# Side-chain swaps in a nanobody directed at ribosomal protein bS6

A glutamate on the face of a helix lay at the heart of the modelled nanobody site on bacterial small ribosomal subunit protein bS6. The site ran along that helix and onto a neighbouring strand. All structures and binding outcomes described here came from computational prediction, and none was measured.

Target sequence: MRKYEVLFIANPDIDEDSLNGVIEKISGWIQASGGVVEKVENWGKKRLTYRIQKQRDGQYVLITANMEPSATKELSNNLRFVESIIRSMITLVEE

Starting nanobody: EVQLVESGGGVVQPGGSLRLSCVASRITVSKHYMAWYRQTPGNQRDWLATIYVRGLLQYADSVKGRFTVSRDNAKNTVYLQMNSLRPEDTALYYCRDLTGGYWGQGTLVTVSS

Here is the predicted structure of the unmutated complex.
């Protein structure tokens, strides 16, 4: 198990219920792989300059989770098919 | 400040049941991802269960089928129903707000004959 940050940007017009549905879908995939969600941060329309060099409009959510490294590729592939996600990235949290 | 206050801990015989409560202030539990953890001396806190905003429930394998997480939005309270308790369930139990990152102070559960 390693600690990862799953950042995703959803459509700017997504409603709160639909956004929580996306969060719960991702969390379900993490658990199905044997992982555990440790934190869910809804940043709203704030922009992350230190991790994303080009800003995008949208709803920003950071999920912090413990996952097996082998599960991150499958999660990344699954995220590509979520129609309300504009962009996503999975980053290993050092130390 | 956000406060999470656990209660309902106590001493119970093996096979018994307890219901833990976590009363939250300055957050709305129905809009946050809420979880239960437990800790034995000298060990890290172990995740037990999470209740999601839309009602998805997730459990650690060690408690699945024995523990149930729920909430009462009118009372701004999250519950952990613990059934079929075993001596290895003896621990300090914590409520956590996964959205804000806050912890409660814990309630002690002791399972012994």
């Amino acid at each position: 198990m390693r600690k990862y940050e799953v950042l995703f940007i959803a459509n700017p017009d997504i409603d709160e219920d639909s956004l929580n549905g996306v969060i719960e879908k991702i969390s379900g995939w993490i658990q199905a792989s044997g992982g555990v969600v440790e934190k869910v941060e809804n940043w709203g329309k704030k922009r992350l300059t230190y991790r994303i060099q080009k800003q995008r409009d949208g709803q920003y959510v950071l999920i912090t989770a413990n996952m097996e490294p082998s599960a991150t590729k499958e999660l990344s592939n699954n995220l590509r098919f979520v129609e309300s996600i504009i962009r996503s990235m999975i980053t290993l949290v050092e130390e | 400040e956000v406060q999470l206050v656990e209660s309902g801990g106590g001493v119970v015989q093996p096979g018994g049941s307890l219901r833990l409560s976590c009363v939250a202030s300055r957050i709305t539990v129905s809009k946050h991802y809420m979880a239960w953890y437990r800790q034995t001396p000298g060990n890290q806190r172990d995740w037990l269960a999470t209740i999601y905003v839309r009602g998805l429930l997730q459990y650690a394998d060690s408690v699945k089928g024995r523990f149930t997480v729920s909430r009462d939005n009118a009372k701004n309270t999250v519950y952990l129903q613990m059934n079929s308790l075993r001596p290895e369930d003896t621990a300090l139990y914590y409520c956590r707000d996964l959205t804000g990152g806050y912890w409660g102070q814990g309630t002690l559960v002791t399972v012994s004959s």

Residues were numbered sequentially along each chain, without an antibody numbering scheme. In the starting model, the binder's CDR2 loop gathered around that glutamate, target E24, while CDR3 met the strand at E38 and V40. Binder Y33 in CDR1 spanned helix and strand, and framework W47 rested on target V36. Every swap was made in the binder, and each variant was compared with the baseline, the best design up to that point.

1. G100Y placed a tyrosine in CDR3, where the glycine had made no steady target contact. The variant underperformed in silico and was dropped. Y100 only grazed target K39, and binder W47 gained contact with target Q31. These contacts did not explain the decline.

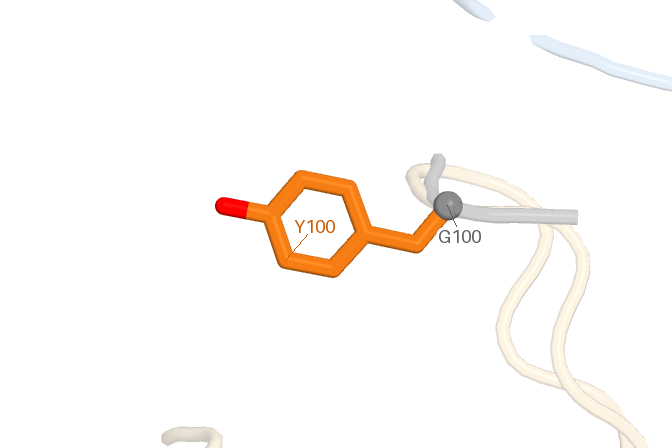
G100Y, with the old side chain in gray and the new in orange; target residues, blue in other close-ups, were too distant to be drawn. Here and below, any dashes link polar atoms that lie close in one sampled model; some don't hold up in repeat predictions, and the text doesn't count them.

2. L56K replaced a CDR2 leucine that lay against target E24 and made a backbone hydrogen bond to it. Predicted binding was much weaker, and the leucine stayed. The variant could not be placed reliably on the target. Despite the nearby glutamate, this position probably preferred nonpolar packing to a positive charge.

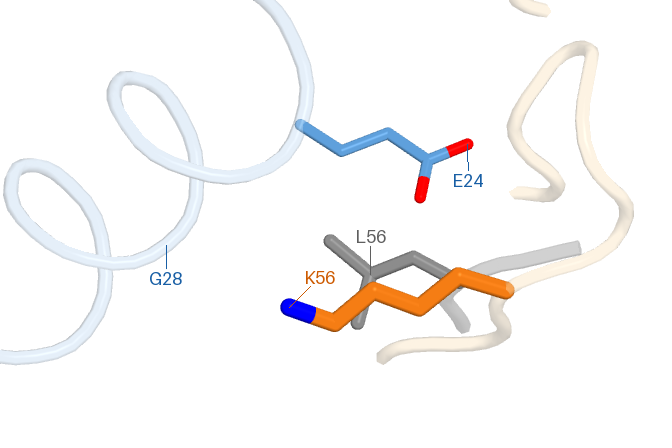
L56K beside target E24 and G28.

3. G55L/L56G/Y59E altered CDR2, where G55 had brushed target E24, L56 had leaned on it, and Y59 had skimmed Q31. The combination was computed to be highly unfavorable and was discarded. No dependable pose emerged. Lost leucine packing or a changed loop shape could have been responsible, but the swaps were not separated.

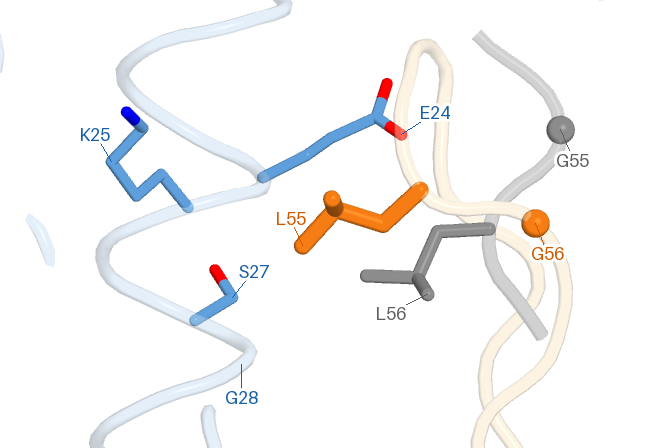
G55L/L56G laid onto the earlier design's pose, with target E24, K25, S27 and G28.

4. Y33M/V53L/G101E changed all three CDRs. Binder Y33 had hydrogen-bonded to target N20 and contacted I23 and V40, V53 had met N20 and made a backbone hydrogen bond to E24, and G101 had just reached K39. The predicted effect was strongly negative, so the baseline stood. The binding geometry was uncertain, and this result alone could not implicate any one swap.

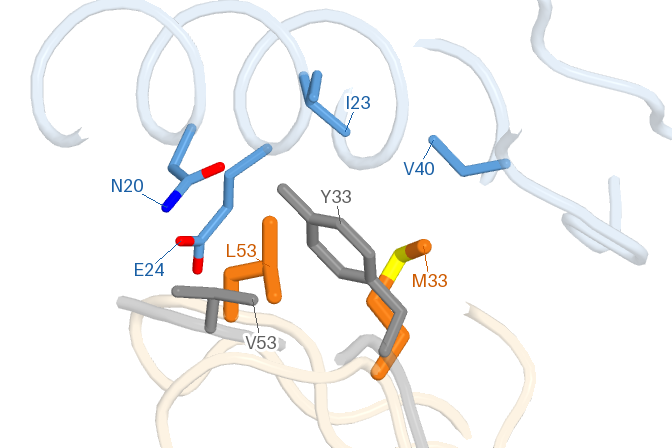
Y33M/V53L with target N20, I23, E24 and V40.

5. R96S shortened a CDR3 arginine that had donated a hydrogen bond to the backbone of target E38. The swap was predicted to be very harmful and was not kept. No well-defined complex resulted. Serine can also donate a hydrogen bond, but it was probably too short to reach the strand.

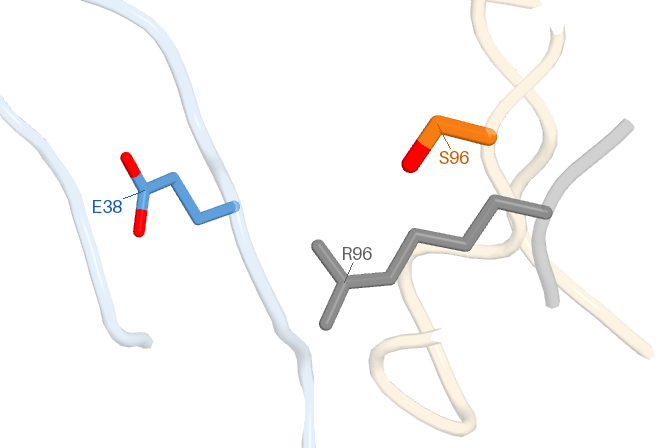
R96S near target E38.

6. Y52R/Y59W/G101S replaced a CDR2 tyrosine seated on target E24 and S27, along with Y59 and G101, which had lightly touched Q31 and K39, respectively. The variant underperformed by a wide margin in silico and was set aside. Its placement was unreliable. Loss of the ring at position 52 was a plausible cause, though not an isolated one.

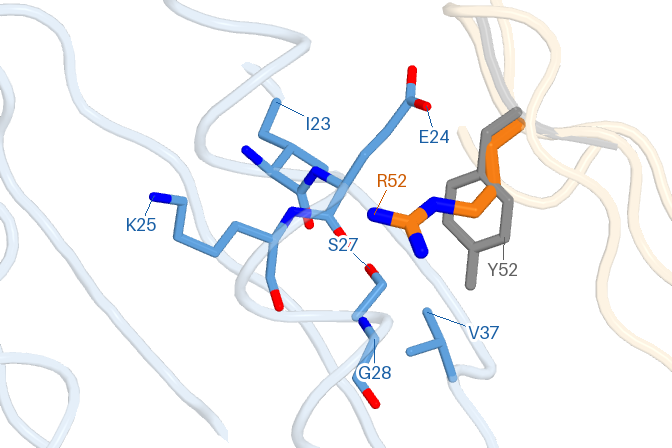
Y52R overlaid on the earlier design's pose, with target residues including E24, S27 and V37.

7. L98G removed a CDR3 side chain that had rested against target E38, at a position whose backbone hydrogen-bonded to that of V40. Predicted binding became far weaker, and L98 was retained. The model found no convincing pose. Glycine offers the same backbone groups, so the likely costs were lost packing and a looser loop beside the strand.

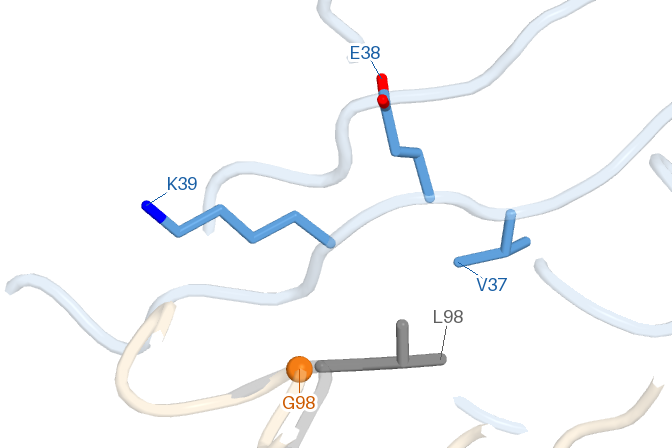
L98G alongside target V37, E38 and K39.

8. Y33M, now on its own, exchanged the CDR1 tyrosine that had hydrogen-bonded to target N20 and covered I23 and V40. It was computed to be strongly unfavorable and was dropped. With no trustworthy pose, the reason remained tentative: flexible methionine, lacking a side-chain hydrogen-bond donor, may have suited this spot poorly. This swap could have sufficed to explain variant 4.

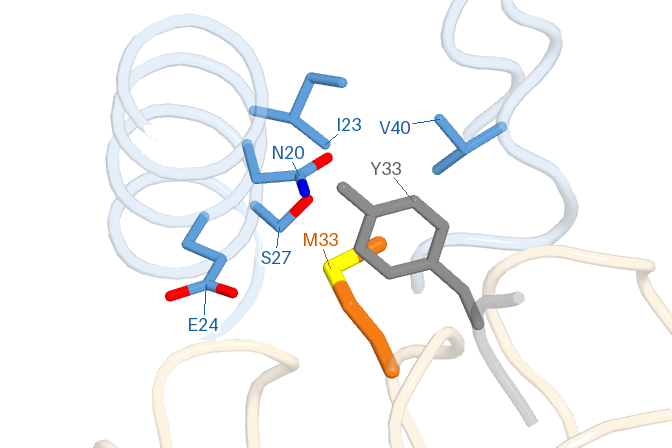
Y33M among target N20, I23, E24, S27 and V40.

9. V53A/Q58E/T99N involved CDR2 and CDR3. Binder V53 had contacted target N20 and E24, Q58 had hydrogen-bonded to Q31 and the S27 backbone, and T99 had grazed V40 and E41. Together the swaps were predicted to be very harmful, and none was kept. The pose was unresolved. Glutamate cannot ordinarily donate hydrogen bonds as glutamine does, which may have mattered, although the other swaps could have contributed.

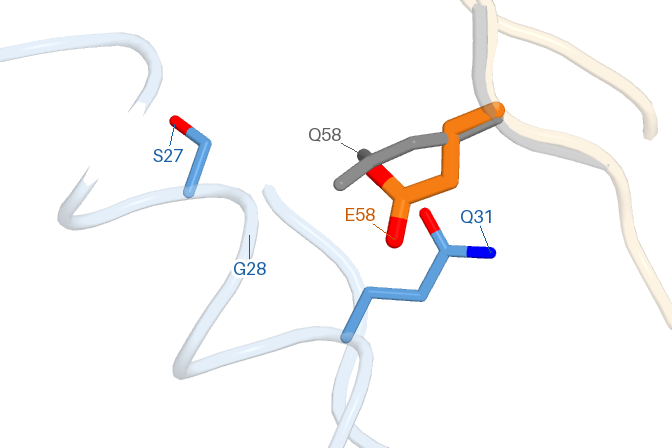
Q58E laid onto the earlier design's pose, with target S27, G28 and Q31.

10. R54F replaced a CDR2 arginine that had stretched along target D17, N20, G21 and E24, forming a salt bridge with D17 and a backbone hydrogen bond to E24. The predicted effect was sharply negative, and arginine remained. No reliable interface was obtained, probably because a rigid, uncharged ring could not pair with this acidic stretch of helix.

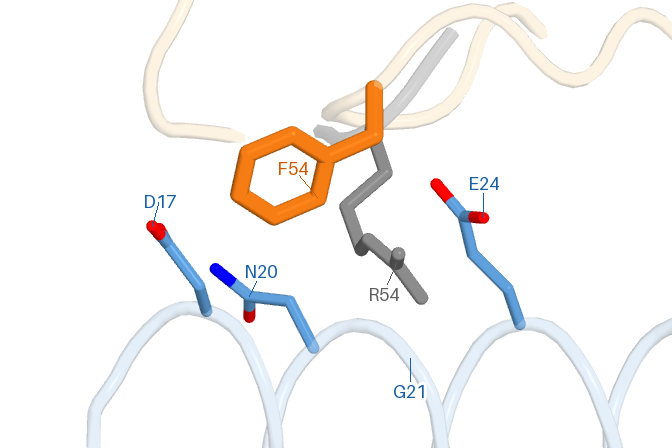
R54F with target D17, N20, G21 and E24.

11. Y52S put a small polar side chain in place of the ring lying on target E24 and S27. In silico, the variant greatly underperformed the baseline, which was still the starting design, and it was discarded. Its position on the target was uncertain. Serine retained a hydroxyl, suggesting that the missing feature was the ring's packing surface.

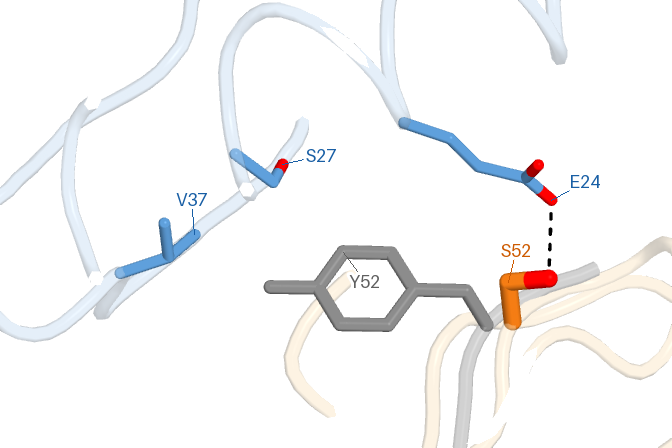
Y52S near target E24, S27 and V37.

12. L56M substituted an unbranched nonpolar side chain for the leucine adjoining target E24. Predicted binding was stronger, and this variant became the baseline. M56 preserved both the packing and the backbone hydrogen bond with E24, and it also reached S27. Methionine's length and flexibility probably let it follow the helix surface without the charge that lysine had brought.

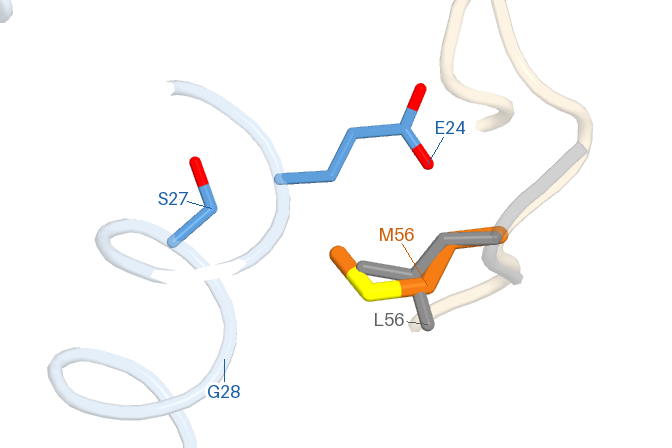
L56M beside target E24, S27 and G28.

13. Y52H exchanged the tyrosine on target E24 and S27 for a smaller aromatic ring. The swap was computed to be highly favorable and was carried forward with L56M. H52 lay against E24 alone, and contacts shifted around it. Binder Y37 gained a hydrogen bond to target E38, and binder Y59 a backbone hydrogen bond to Q31. Binder R54 traded its packing and backbone hydrogen bond with E24 for a salt bridge, while M56 also lost its backbone bond to E24. The compact ring may have let the nanobody settle more closely elsewhere while providing packing that serine could not.

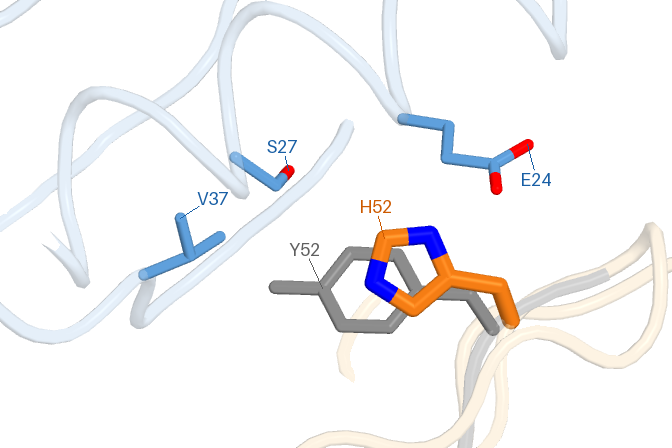
Y52H with target E24, S27 and V37.

14. Y33N/H52F/R96W altered each CDR. Binder Y33 had engaged target N20, I23 and V40, H52 had rested on E24, and R96 had by now a salt bridge with E38 as well as the hydrogen bond to its backbone. The variant outperformed the baseline in silico and replaced it. N33 scarcely reached V40, F52 covered E24 and S27, and W96 kept the bond to the E38 backbone without the salt bridge. Binder R54 and M56 regained their backbone bonds to E24, R54 returned from a salt bridge to packing there, and Y37 lost its bond to E38. Tryptophan's ring NH probably supplied a donor with the reach that serine lacked, but no single swap could be credited with the gain.

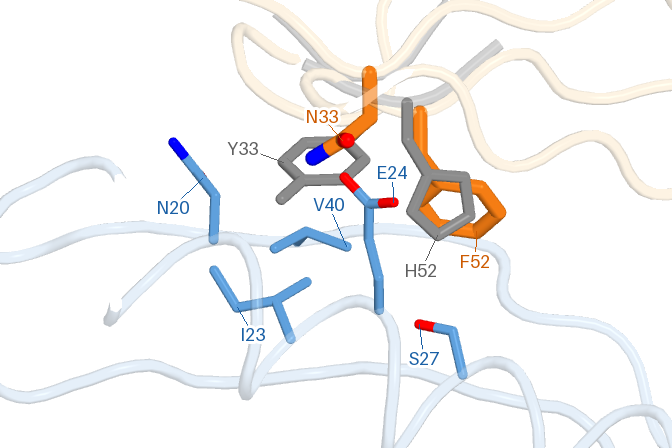
Y33N/H52F among target N20, I23, E24, S27 and V40.

15. F52R/V53D/T99V introduced charges where binder F52 had contacted target E24 and S27 and V53 had contacted N20; T99 had only brushed V40. Predicted binding was far weaker, leaving the baseline unchanged. No credible pose was found. As in variant 6, arginine had replaced the ring, but an aspartate near the acidic helix was also a possible cause.

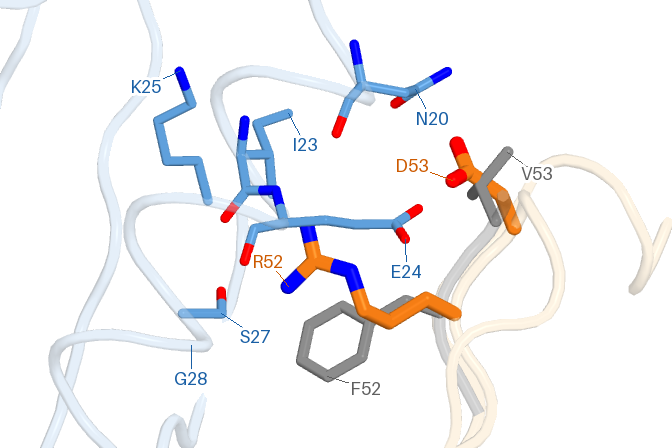
F52R/V53D overlaid on the earlier design's pose, with target residues including N20, E24 and S27.

16. F52L/R54F/G55E changed the CDR2 cluster around target E24. F52 had also touched S27, R54 had run along the helix to its salt bridge with D17, and G55 had made only glancing contact. The predicted effect was strongly negative, and the variant was dropped. Its geometry was poorly defined. R54F had been damaging alone in an earlier baseline and may have sufficed here, so the roles of the other swaps remained unknown.

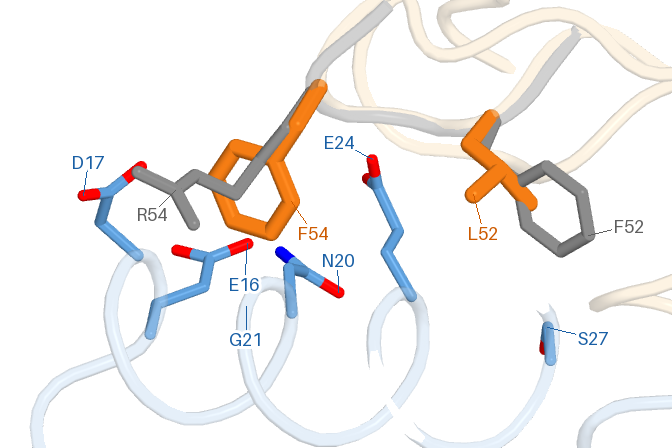
F52L/R54F laid onto the earlier design's pose, with target residues including D17, N20, E24 and S27.

17. R54Y put tyrosine in place of the arginine that had paired with target D17 and contacted N20, G21 and E24. The swap was predicted to be very harmful and was not adopted. The complex could not be modelled with confidence. As with phenylalanine, a neutral ring apparently could not stand in for a long, positively charged side chain, even with a hydroxyl added.

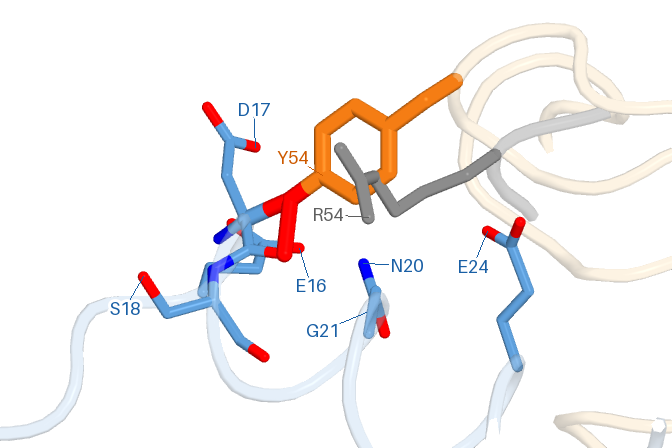
R54Y with target residues including D17, N20, G21 and E24.

The best design overall was variant 14, which carried Y33N/Y52F/L56M/R96W relative to the start. It far outperformed the starting nanobody in silico, and its interface was predicted with confidence.

Final nanobody: EVQLVESGGGVVQPGGSLRLSCVASRITVSKHNMAWYRQTPGNQRDWLATIFVRGMLQYADSVKGRFTVSRDNAKNTVYLQMNSLRPEDTALYYCWDLTGGYWGQGTLVTVSS

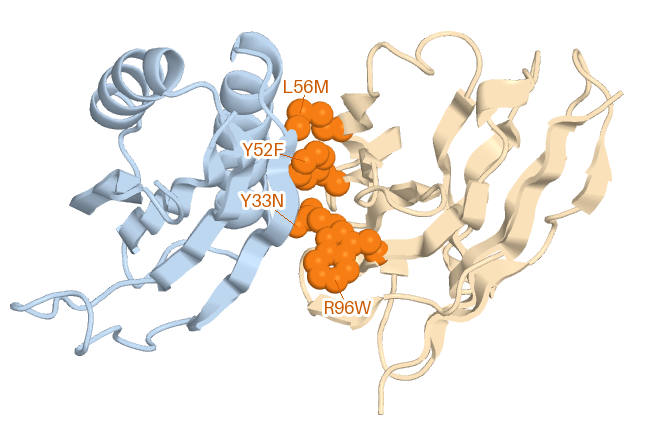
The whole final complex, with the target in pale blue, the binder in pale orange and side chains differing from the start as orange spheres.

Against the target helix, the predictions favored a CDR2 with arginine at 54 to pair with target D17, an aromatic ring at 52 against E24, and nonpolar methionine at 56 across E24, S27 and G28. Histidine gave the clearest isolated gain at 52, whereas phenylalanine arrived with other swaps. Binder V53 met target N20, Q58 hydrogen-bonded to S27 and Q31, and Y59 added a backbone bond to Q31, though none of these was varied alone.

Along the target strand, the predictions favored a long hydrogen-bond donor at binder position 96, arginine or tryptophan, directed at the E38 backbone. They also favored leucine at 98, which lay over target V37, E38 and K39 and paired its backbone with V40, while framework W47 covered V36. Position 33 was less clear, since methionine was unfavorable but asparagine was accommodated in combination. The single swaps argued against neutral rings at 54, lysine at 56, very small residues at 52, 96 or 98, and tyrosine at 100.